Scientist: The target is a VOC domain-containing protein from the Rhizobium/Agrobacterium group: MAFESILAGIAVADMQRARVWYSAFFDREPDRVPMATDMEWDFPGGSTVQVFKDEDRAGSSSATLVPDDLDAELARLAELGHQPKERSSGKFEVAIFEDMDGNRLVLAEPA

The starting antibody Fv has heavy (HC) and light (LC) chains, each numbered sequentially: VH: EVQLVQSGAEVKKPGSSVKVSCKASGGTFSTAVINWVRQAPGQGLEWMGGILPFDDTTNYAQKFQGRVTITADESTSTAYMELSSLRSEDTAVYFCARDEYSGGLRFVIWGQGTMVTVSS VL: QSVLTQPPSASGTPGLRVTISCSGSSSNRLSRFVNWYQHLPGTAPKLLIHSNDKRASGVPDRFSGSKSGTSASLAISGLQSEDEADYYCAAVYLSGYELVFGGGTKLTVL

Predicted starting complex, target first:
């Protein structure tokens, strides 16, 4: 049979710092911590973001997230002191955030 | 059952260093974050830093950066906190605490505390 | 002076309800998740509440937590003399990995 699900991997250098950042970014603690070097958040539709330790690859990952209400998420993140590094408008409203290692978290919503 | 047992009380002179141990038993050592928290007389709780023994990743409170060194020895299931350039203000009870959920900063299991007195 | 402000003291009557506040500032980049600890004289601290409103294992139902904006609250219902202790809120800076405790609240049960 075909593939049944997907996990998007984000490489980080420090799992302790990453847990704080991503729990704030996703507004919840991880759904699973299978091992000391791996944290996972599940999303509707069966997708998962996997944050894992890999110092050599830290900062080189990118994931696009589709919020149910981009303006609400931007307001929430702003209250936490997270400002997007980039904003753009067009067929999509886009806001790009960087984590502590420089990984790109892209929030996108169709216009 | 998980337990943390700390080394005994210490009396130190200003300018010296102290190294407090925290021995874990009854649980997985390498994948739990061991944290250090102190309380000076009449003061509140103060986080100093922590270590993940699996890969020796450390994080320190800014106030103690440069004076504190936290290490771990997996072979003995023991974490250590060394505080240098001691001052009278460093007189406190020092606790180690185990983060039950890796990286979650939920300190469920605590050591009994170690009194460190700094006097001239 | 902590970035998390607690009243230095509180008092309550046995059997009734008491609340202890913990206030941060929106200009401080702290995690939205607040933990609460109880500290009895001569003992190690004890985790009561994690993630704003979730009781730690073995903590009685009469302890509850809540959070609204930058303000968190610990509530103790059915107050008992054994609840007389110091109470600390705690949070983590988002820019870095640094836990901060509030200044603490000494609860007296009258």
């Amino acid at each position: 049979m075909a593939f049944e699900s997907i996990l998007a991997g984000i490489a980080v250098a420090d799992m302790q710092r990453a847990r704080v950042w991503y729990s704030a970014f996703f507004d919840r603690e991880p759904d699973r911590v299978p091992m000391a070097t791996d944290m996972e958040w599940d999303f509707p539709g069966g997708s998962t973001v996997q944050v894992f330790k890999d110092e050599d690859r830290a900062g080189s990952s990118s994931a696009t997230l589709v919020p149910d209400d981009l303006d609400a998420e931007l307001a929430r993140l702003a209250e936490l002191g997270h400002q997007p590094k980039e904003r753009s408008s067009g067929k999509f409203e886009v806001a790009i955030f960087e984590d502590m290692d420089g990984n790109r978290l892209v929030l996108a919503e169709p216009a | 059952e998980v337990q943390l047992v700390q080394s005994g009380a210490e009396v130190k002179k200003p300018g010296s260093s102290v190294k407090v141990s925290c021995k874990a038993s009854g649980g997985t050592f390498s994948t739990a974050v061991i944290n250090w928290v102190r309380q000076a007389p009449g003061q509140g709780l103060e986080w100093m830093g922590g270590i993940l023994p699996f890969d020796d990743t450390t994080n320190y409170a800014q106030k103690f950066q440069g004076r504190v060194t936290i290490t771990a020895d997996e072979s003995t299931s023991t974490a250590y906190m060394e505080l240098s350039s001691l001052r009278s203000e460093d007189t406190a009870v020092y606790f180690c605490a185990r983060d039950e959920y890796s990286g979650g900063l939920r300190f469920v299991i605590w050591g009994q505390g170690t009194m460190v007195t700094v006097s001239s | 002076q902590s970035v998390l402000t607690q009243p230095p003291s509180a008092s309550g009557t046995p059997g009734l309800r008491v609340t202890i506040s913990c206030s941060g500032s929106s200009s401080n980049r702290l995690s939205r998740f607040v933990n609460w600890y109880q500290h009895l004289p001569g003992t190690a601290p004890k985790l009561l509440i994690h993630s704003n409103d979730k009781r730690a294992s073995g903590v009685p139902d009469r302890f509850s937590g809540s959070k609204s904006g930058t303000s968190a609250s610990l509530a103790i219902s059915g107050l008992q003399s054994e609840d007389e202790a110091d109470y600390y809120c705690a949070a983590v800076y988002l820019s870095g990995y640094e836990l901060v405790f509030g200044g603490g609240t000494k609860l007296t049960v009258l």

Colleague: All structures and binding effects here are predictions, not experimental findings.

Scientist: Does a variant with leucine in place of HC Thr57, asparagine in place of LC Arg29 and glycine in place of LC Ser51 retain, exceed or fall short of the starting binding?

Colleague: It is predicted to fall far short. The original side chains hydrogen-bond to target Lys53, the Gly81 backbone and Glu29, respectively. The variant cannot be placed reliably, so the cause is unclear.

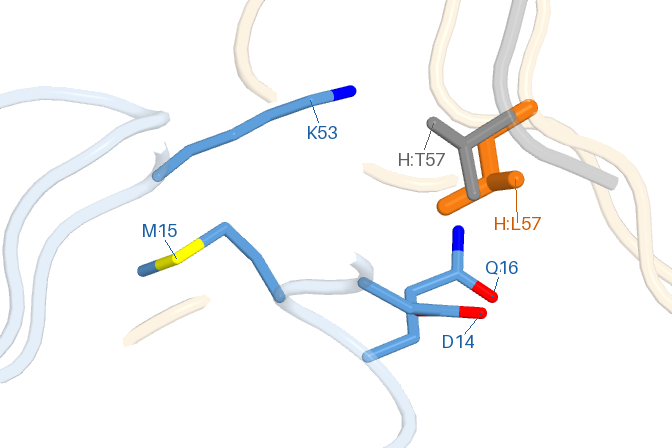
Leucine in place of HC Thr57 near target Gln16 and Lys53, with the old side chain gray, the new orange and target residues blue. Here and below, any dashes link polar atoms that lie close in one sampled model; a bond that most other predictions lack is treated as absent in the text.

Scientist: Is binding preserved, improved or reduced with valine in place of HC Ser102, tyrosine in place of HC Leu105 and leucine in place of LC Gly96?

Colleague: Greatly improved, by prediction, making this the incumbent. In CDR-H3, Val102 keeps the backbone hydrogen bond to target Arg19 and adds packing against Met15, Gln16 and Ala36. HC Tyr105 only grazes the target, LC Leu96 makes no lasting contact, and hydrogen bonds to target Lys53 and Glu29 disappear elsewhere. Valine's nonpolar branches plausibly explain the gain, though no edit is isolated.

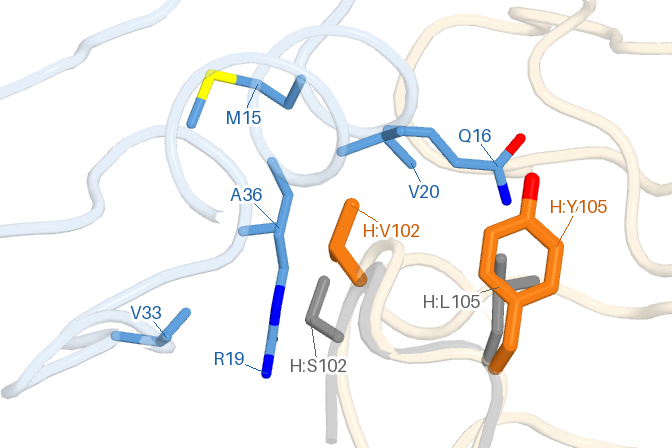
Valine in place of HC Ser102 and tyrosine in place of HC Leu105, with target Met15, Gln16, Arg19 and Ala36.

Scientist: Is the incumbent improved by arginine in place of HC Asn59 and leucine in place of both LC Phe33 and LC Ser51?

Colleague: It appears not; predicted binding worsens sharply. HC Asn59 hydrogen-bonds to target Gln16 and Arg17, where another arginine might be repelled, but there is no dependable structure to check.

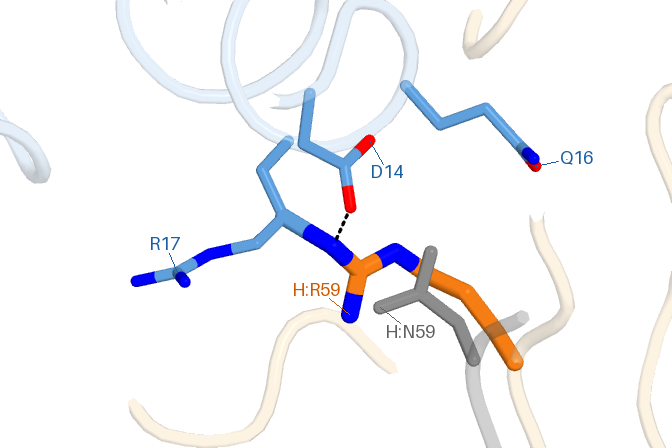
Arginine in place of HC Asn59, with target Asp14, Gln16 and Arg17.

Scientist: Is binding tighter or looser with valine in place of LC Leu30, lysine in place of LC Phe33 and tryptophan in place of LC Tyr97?

Colleague: Much looser in the model, with the arrangement uncertain. LC Phe33 lies against target Ser23, Asp27 and Arg28, and LC Tyr97 against target Arg17 and Val20. Either patch may be disturbed.

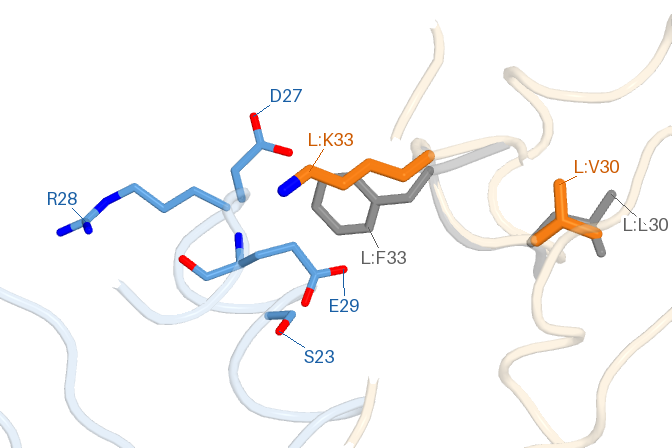
Lysine in place of LC Phe33 and valine in place of LC Leu30, overlaid on the incumbent's pose with target Asp27 and Arg28.

Scientist: State whether leucine in place of LC Phe33, alone, is favourable or unfavourable.

Colleague: Unfavourable, by prediction. This CDR-L1 leucine touches target Arg28 and Glu29 but gives up Ser23 and Asp27. A flat ring seems to cover the patch better than a branched chain.

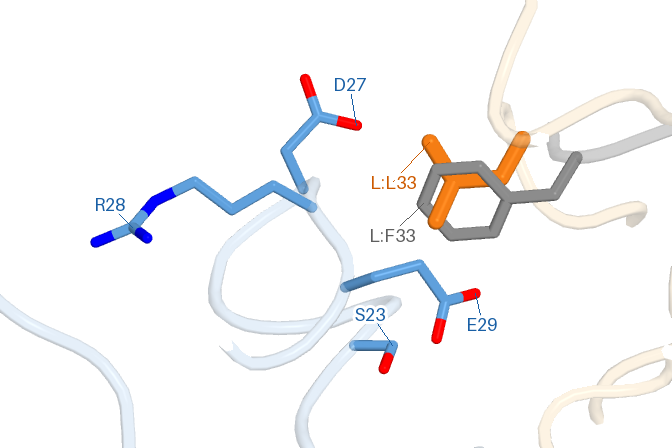
Leucine in place of LC Phe33, with target Ser23, Asp27, Arg28 and Glu29.

Scientist: With isoleucine in place of HC Thr57, lysine in place of LC Ser27 and arginine in place of LC Tyr97, does binding match, exceed or trail the incumbent's?

Colleague: It is expected to trail far behind, and its contacts are unresolved. HC Thr57 rests against target Asp14, while LC Ser27 has no stable partner. Arginine at LC 97 could bring like charge beside target Arg17.

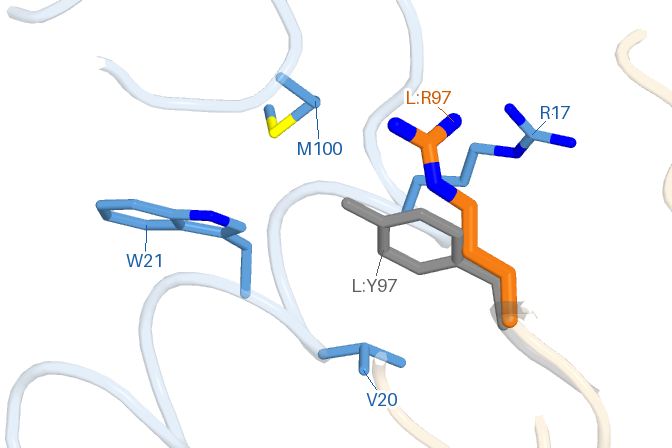
Arginine in place of LC Tyr97, overlaid on the incumbent's pose with target Arg17 and Val20.

Scientist: Is binding preserved, improved or reduced with tryptophan in place of HC Tyr101, lysine in place of LC Asn28 and tyrosine in place of LC Phe33?

Colleague: Greatly reduced in the prediction. Of the original residues, only LC Phe33 makes substantial contact, but without a trustworthy complex the loss cannot be assigned.

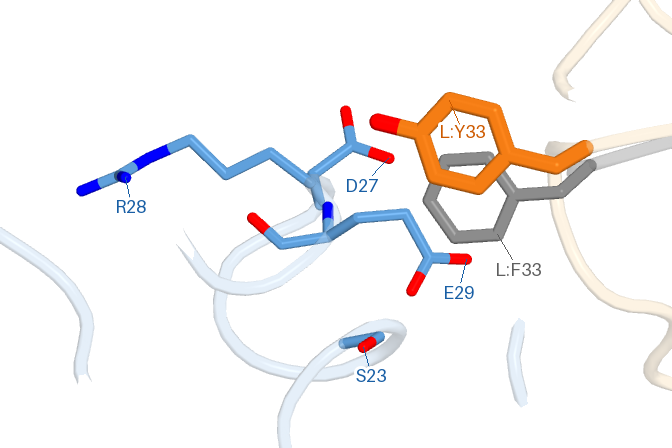
Tyrosine in place of LC Phe33, overlaid on the incumbent's pose with target Ser23, Asp27 and Arg28.

Scientist: Is the binder improved by methionine in place of LC Leu94?

Colleague: It appears not; computed binding worsens. This CDR-L3 leucine sits against the target's helical Ala24 and Leu80. Methionine keeps Ala24 but trades Leu80 for Val20, suggesting that shape matters as well as hydrophobicity.

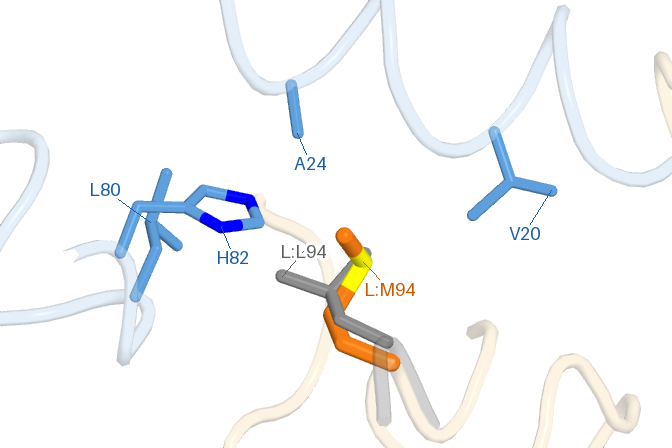
Methionine in place of LC Leu94, with target Val20, Ala24 and Leu80.

Scientist: Is binding tighter or looser with glycine in place of HC Val33, proline in place of HC Tyr101 and histidine in place of LC Tyr97?

Colleague: Far looser, as modelled, with no settled placement. Glycine removes the side chain that meets target Gln16, proline may reshape CDR-H3, and histidine offers a smaller ring. Any could contribute.

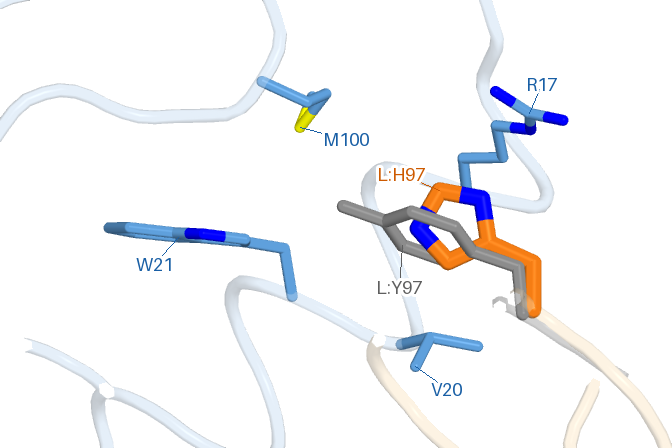
Histidine in place of LC Tyr97, overlaid on the incumbent's pose with target Arg17 and Val20.

Scientist: Is it favourable or unfavourable to put glutamine in place of HC Val33, tryptophan in place of LC Leu30 and glutamate in place of LC Tyr97?

Colleague: Strongly unfavourable, by prediction. Glutamate might pair with target Arg17, yet it removes the ring covering Val20. The new geometry is uncertain, and the other edits may matter too.

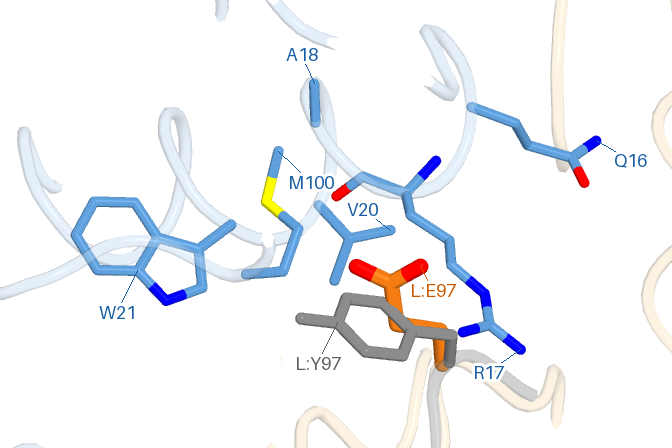
Glutamate in place of LC Tyr97, overlaid on the incumbent's pose with target Arg17 and Val20.

Scientist: With serine in place of HC Asn59, aspartate in place of HC Tyr105 and tryptophan in place of LC Ser27, does binding match, exceed or trail the incumbent's?

Colleague: It is predicted to trail badly. Serine may be too short for asparagine's hydrogen bonds to target Gln16 and Arg17, and aspartate puts charge near nonpolar target Val20. No reliable structure confirms either idea.

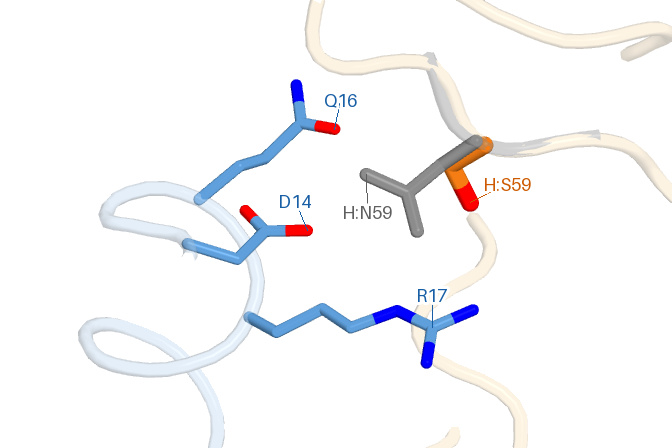
Serine in place of HC Asn59, overlaid on the incumbent's pose with target Asp14, Gln16 and Arg17.

Scientist: Is binding preserved, improved or reduced with isoleucine in place of LC Asn28?

Colleague: Reduced, in the model. Neither residue steadily touches the target, and LC Arg29 even gains a hydrogen bond to the backbone of target Glu79. The contacts do not explain this loss.

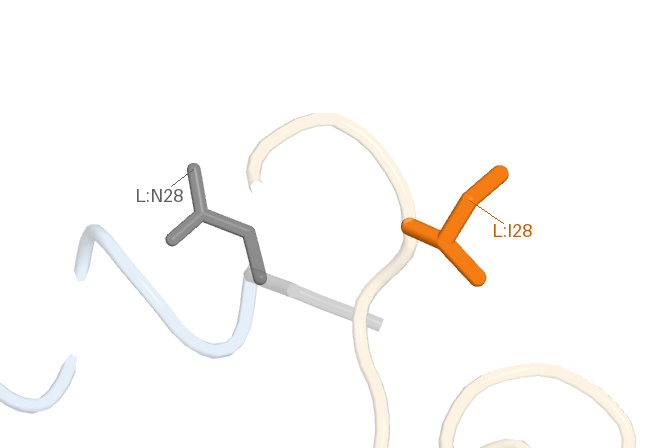
Isoleucine in place of LC Asn28, with the incumbent overlaid on the variant's pose and no target residue close enough to draw.

Scientist: Is the binder improved by aspartate in place of HC Tyr101?

Colleague: It appears so; predicted binding improves, and this becomes the incumbent. Tyrosine only brushes target Arg19, whereas aspartate forms a salt bridge with it and contacts target Val33. HC Leu52 also settles against target Ala36. Charge pairing probably drives the gain.

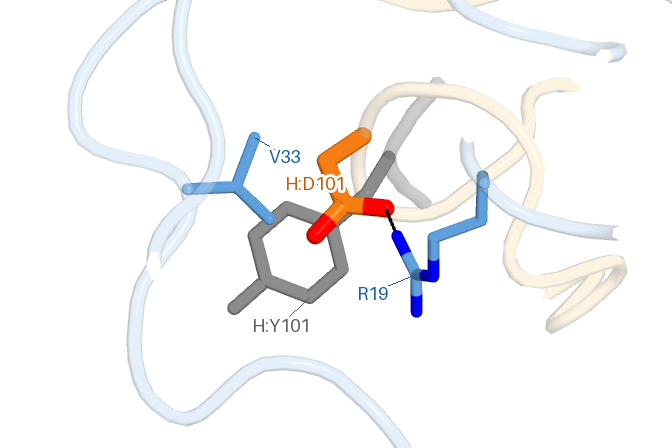
Aspartate in place of HC Tyr101, with target Arg19 and Val33.

Scientist: Is binding tighter or looser with valine in place of LC Tyr97?

Colleague: Much looser, by prediction. Valine still reaches target Arg17 and Val20, but HC Thr57 loses its packing against target Asp14, and HC Asn59 its hydrogen bond there. The larger tyrosine may help seat neighbouring CDR-H2.

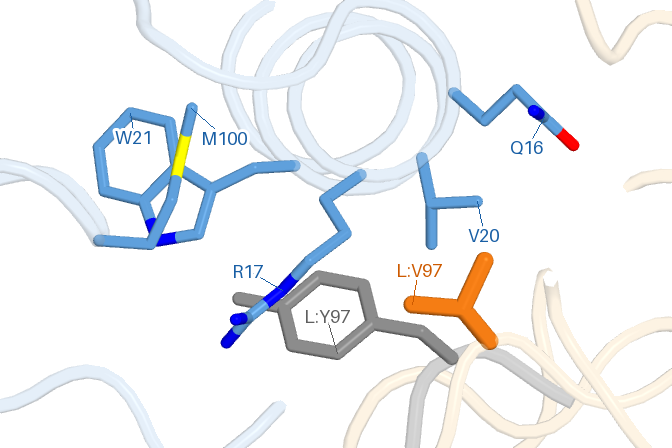
Valine in place of LC Tyr97, with target Arg17 and Val20.

Scientist: Is it favourable or unfavourable to put tyrosine in place of HC Asp101, serine in place of HC Val102 and asparagine in place of LC Arg29?

Colleague: Strongly unfavourable, as computed. The salt bridge to target Arg19 goes, as does packing from HC 102 onto target Met15 and Gln16, and from LC 29 onto target Leu80 and Gly81. HC Asn59 also releases target Asp14. The losses probably add up.

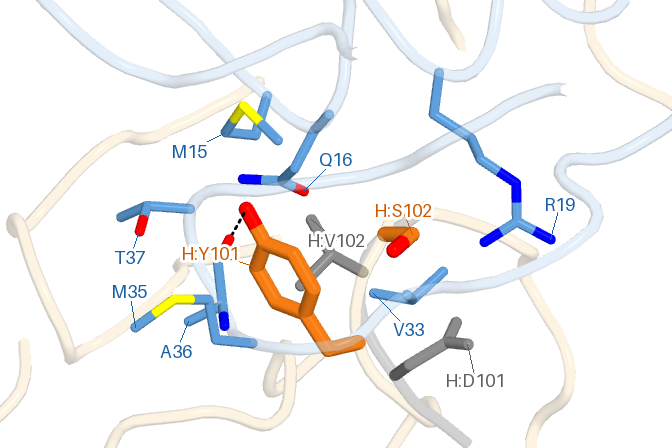
Serine in place of HC Val102 and tyrosine in place of HC Asp101, with target Met15, Gln16, Arg19 and Val33.

Scientist: With glutamate in place of HC Val102, histidine in place of HC Gly104 and alanine in place of LC Leu94, does binding match, exceed or trail the incumbent's?

Colleague: It is expected to trail by a wide margin, with no clear binding geometry. Glutamate puts charge near target Met15 and Ala36, histidine may crowd CDR-H3, and alanine probably cannot reach target Leu80.

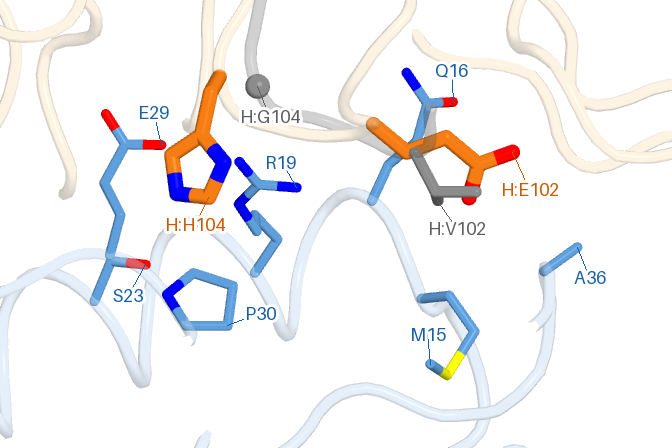
Glutamate in place of HC Val102 and histidine in place of HC Gly104, overlaid on the incumbent's pose with target Met15, Arg19 and Glu29.

Scientist: Is binding preserved, improved or reduced with tyrosine in place of LC Phe33, alone?

Colleague: Reduced, by prediction. Tyrosine keeps target Arg28 and Glu29 but, like leucine, loses Ser23 and Asp27. LC Arg32 gains packing against target Asp27, while HC Val102 loses target Gln16. The added hydroxyl may shift the ring.

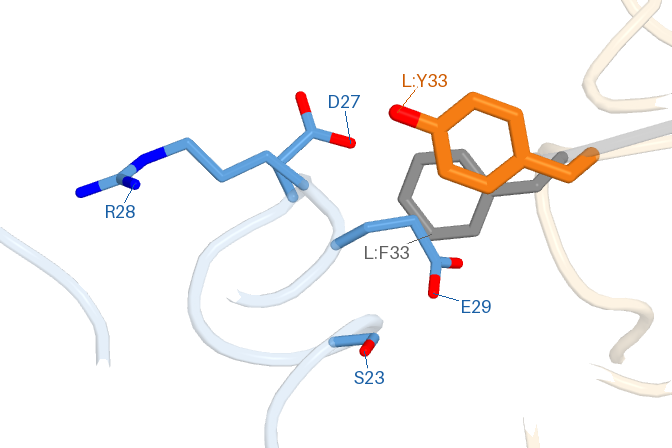
Tyrosine in place of LC Phe33, with target Ser23, Asp27, Arg28 and Glu29.

Scientist: Which design is best overall?

Colleague: The one carrying HC Asp101, HC Val102, HC Tyr105 and LC Leu96, predicted to bind far better than the start: VH: EVQLVQSGAEVKKPGSSVKVSCKASGGTFSTAVINWVRQAPGQGLEWMGGILPFDDTTNYAQKFQGRVTITADESTSTAYMELSSLRSEDTAVYFCARDEDVGGYRFVIWGQGTMVTVSS VL: QSVLTQPPSASGTPGLRVTISCSGSSSNRLSRFVNWYQHLPGTAPKLLIHSNDKRASGVPDRFSGSKSGTSASLAISGLQSEDEADYYCAAVYLSLYELVFGGGTKLTVL

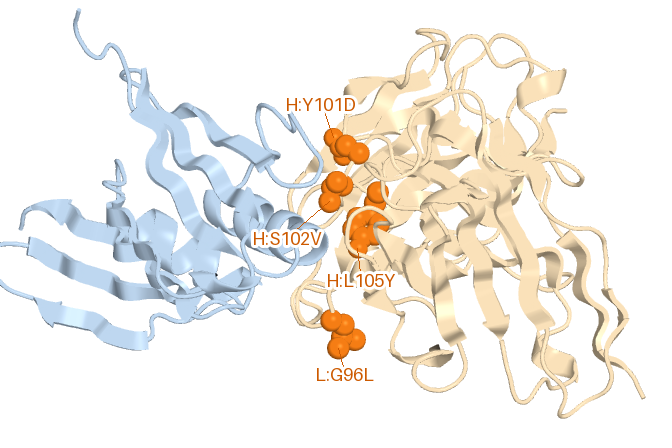
The final complex, target pale blue and binder pale orange, with side chains that differ from the start as orange spheres.

Scientist: What does this target want from a binder?

Colleague: The predictions favour aspartate at HC 101 to pair with target Arg19 and, less certainly, a compact nonpolar residue at HC 102 against target Met15, Gln16 and Ala36. They favour keeping LC Phe33 across target Ser23 and Asp27 to Glu29, LC Leu94 against target Ala24 and Leu80, and LC Tyr97 over target Arg17 and Val20.

Polar contacts surround these, though none is tested alone: HC Asn59 hydrogen-bonds to target Asp14 and Arg17, while HC Asp55, HC Arg106 and LC Arg32 pair with target Lys53, Glu29 and Asp27, respectively.

The predictions argue against leucine or tyrosine at LC 33, methionine at LC 94 and valine at LC 97, so even conservative edits need care. They also disfavour isoleucine at LC 28, despite its lack of steady target contact.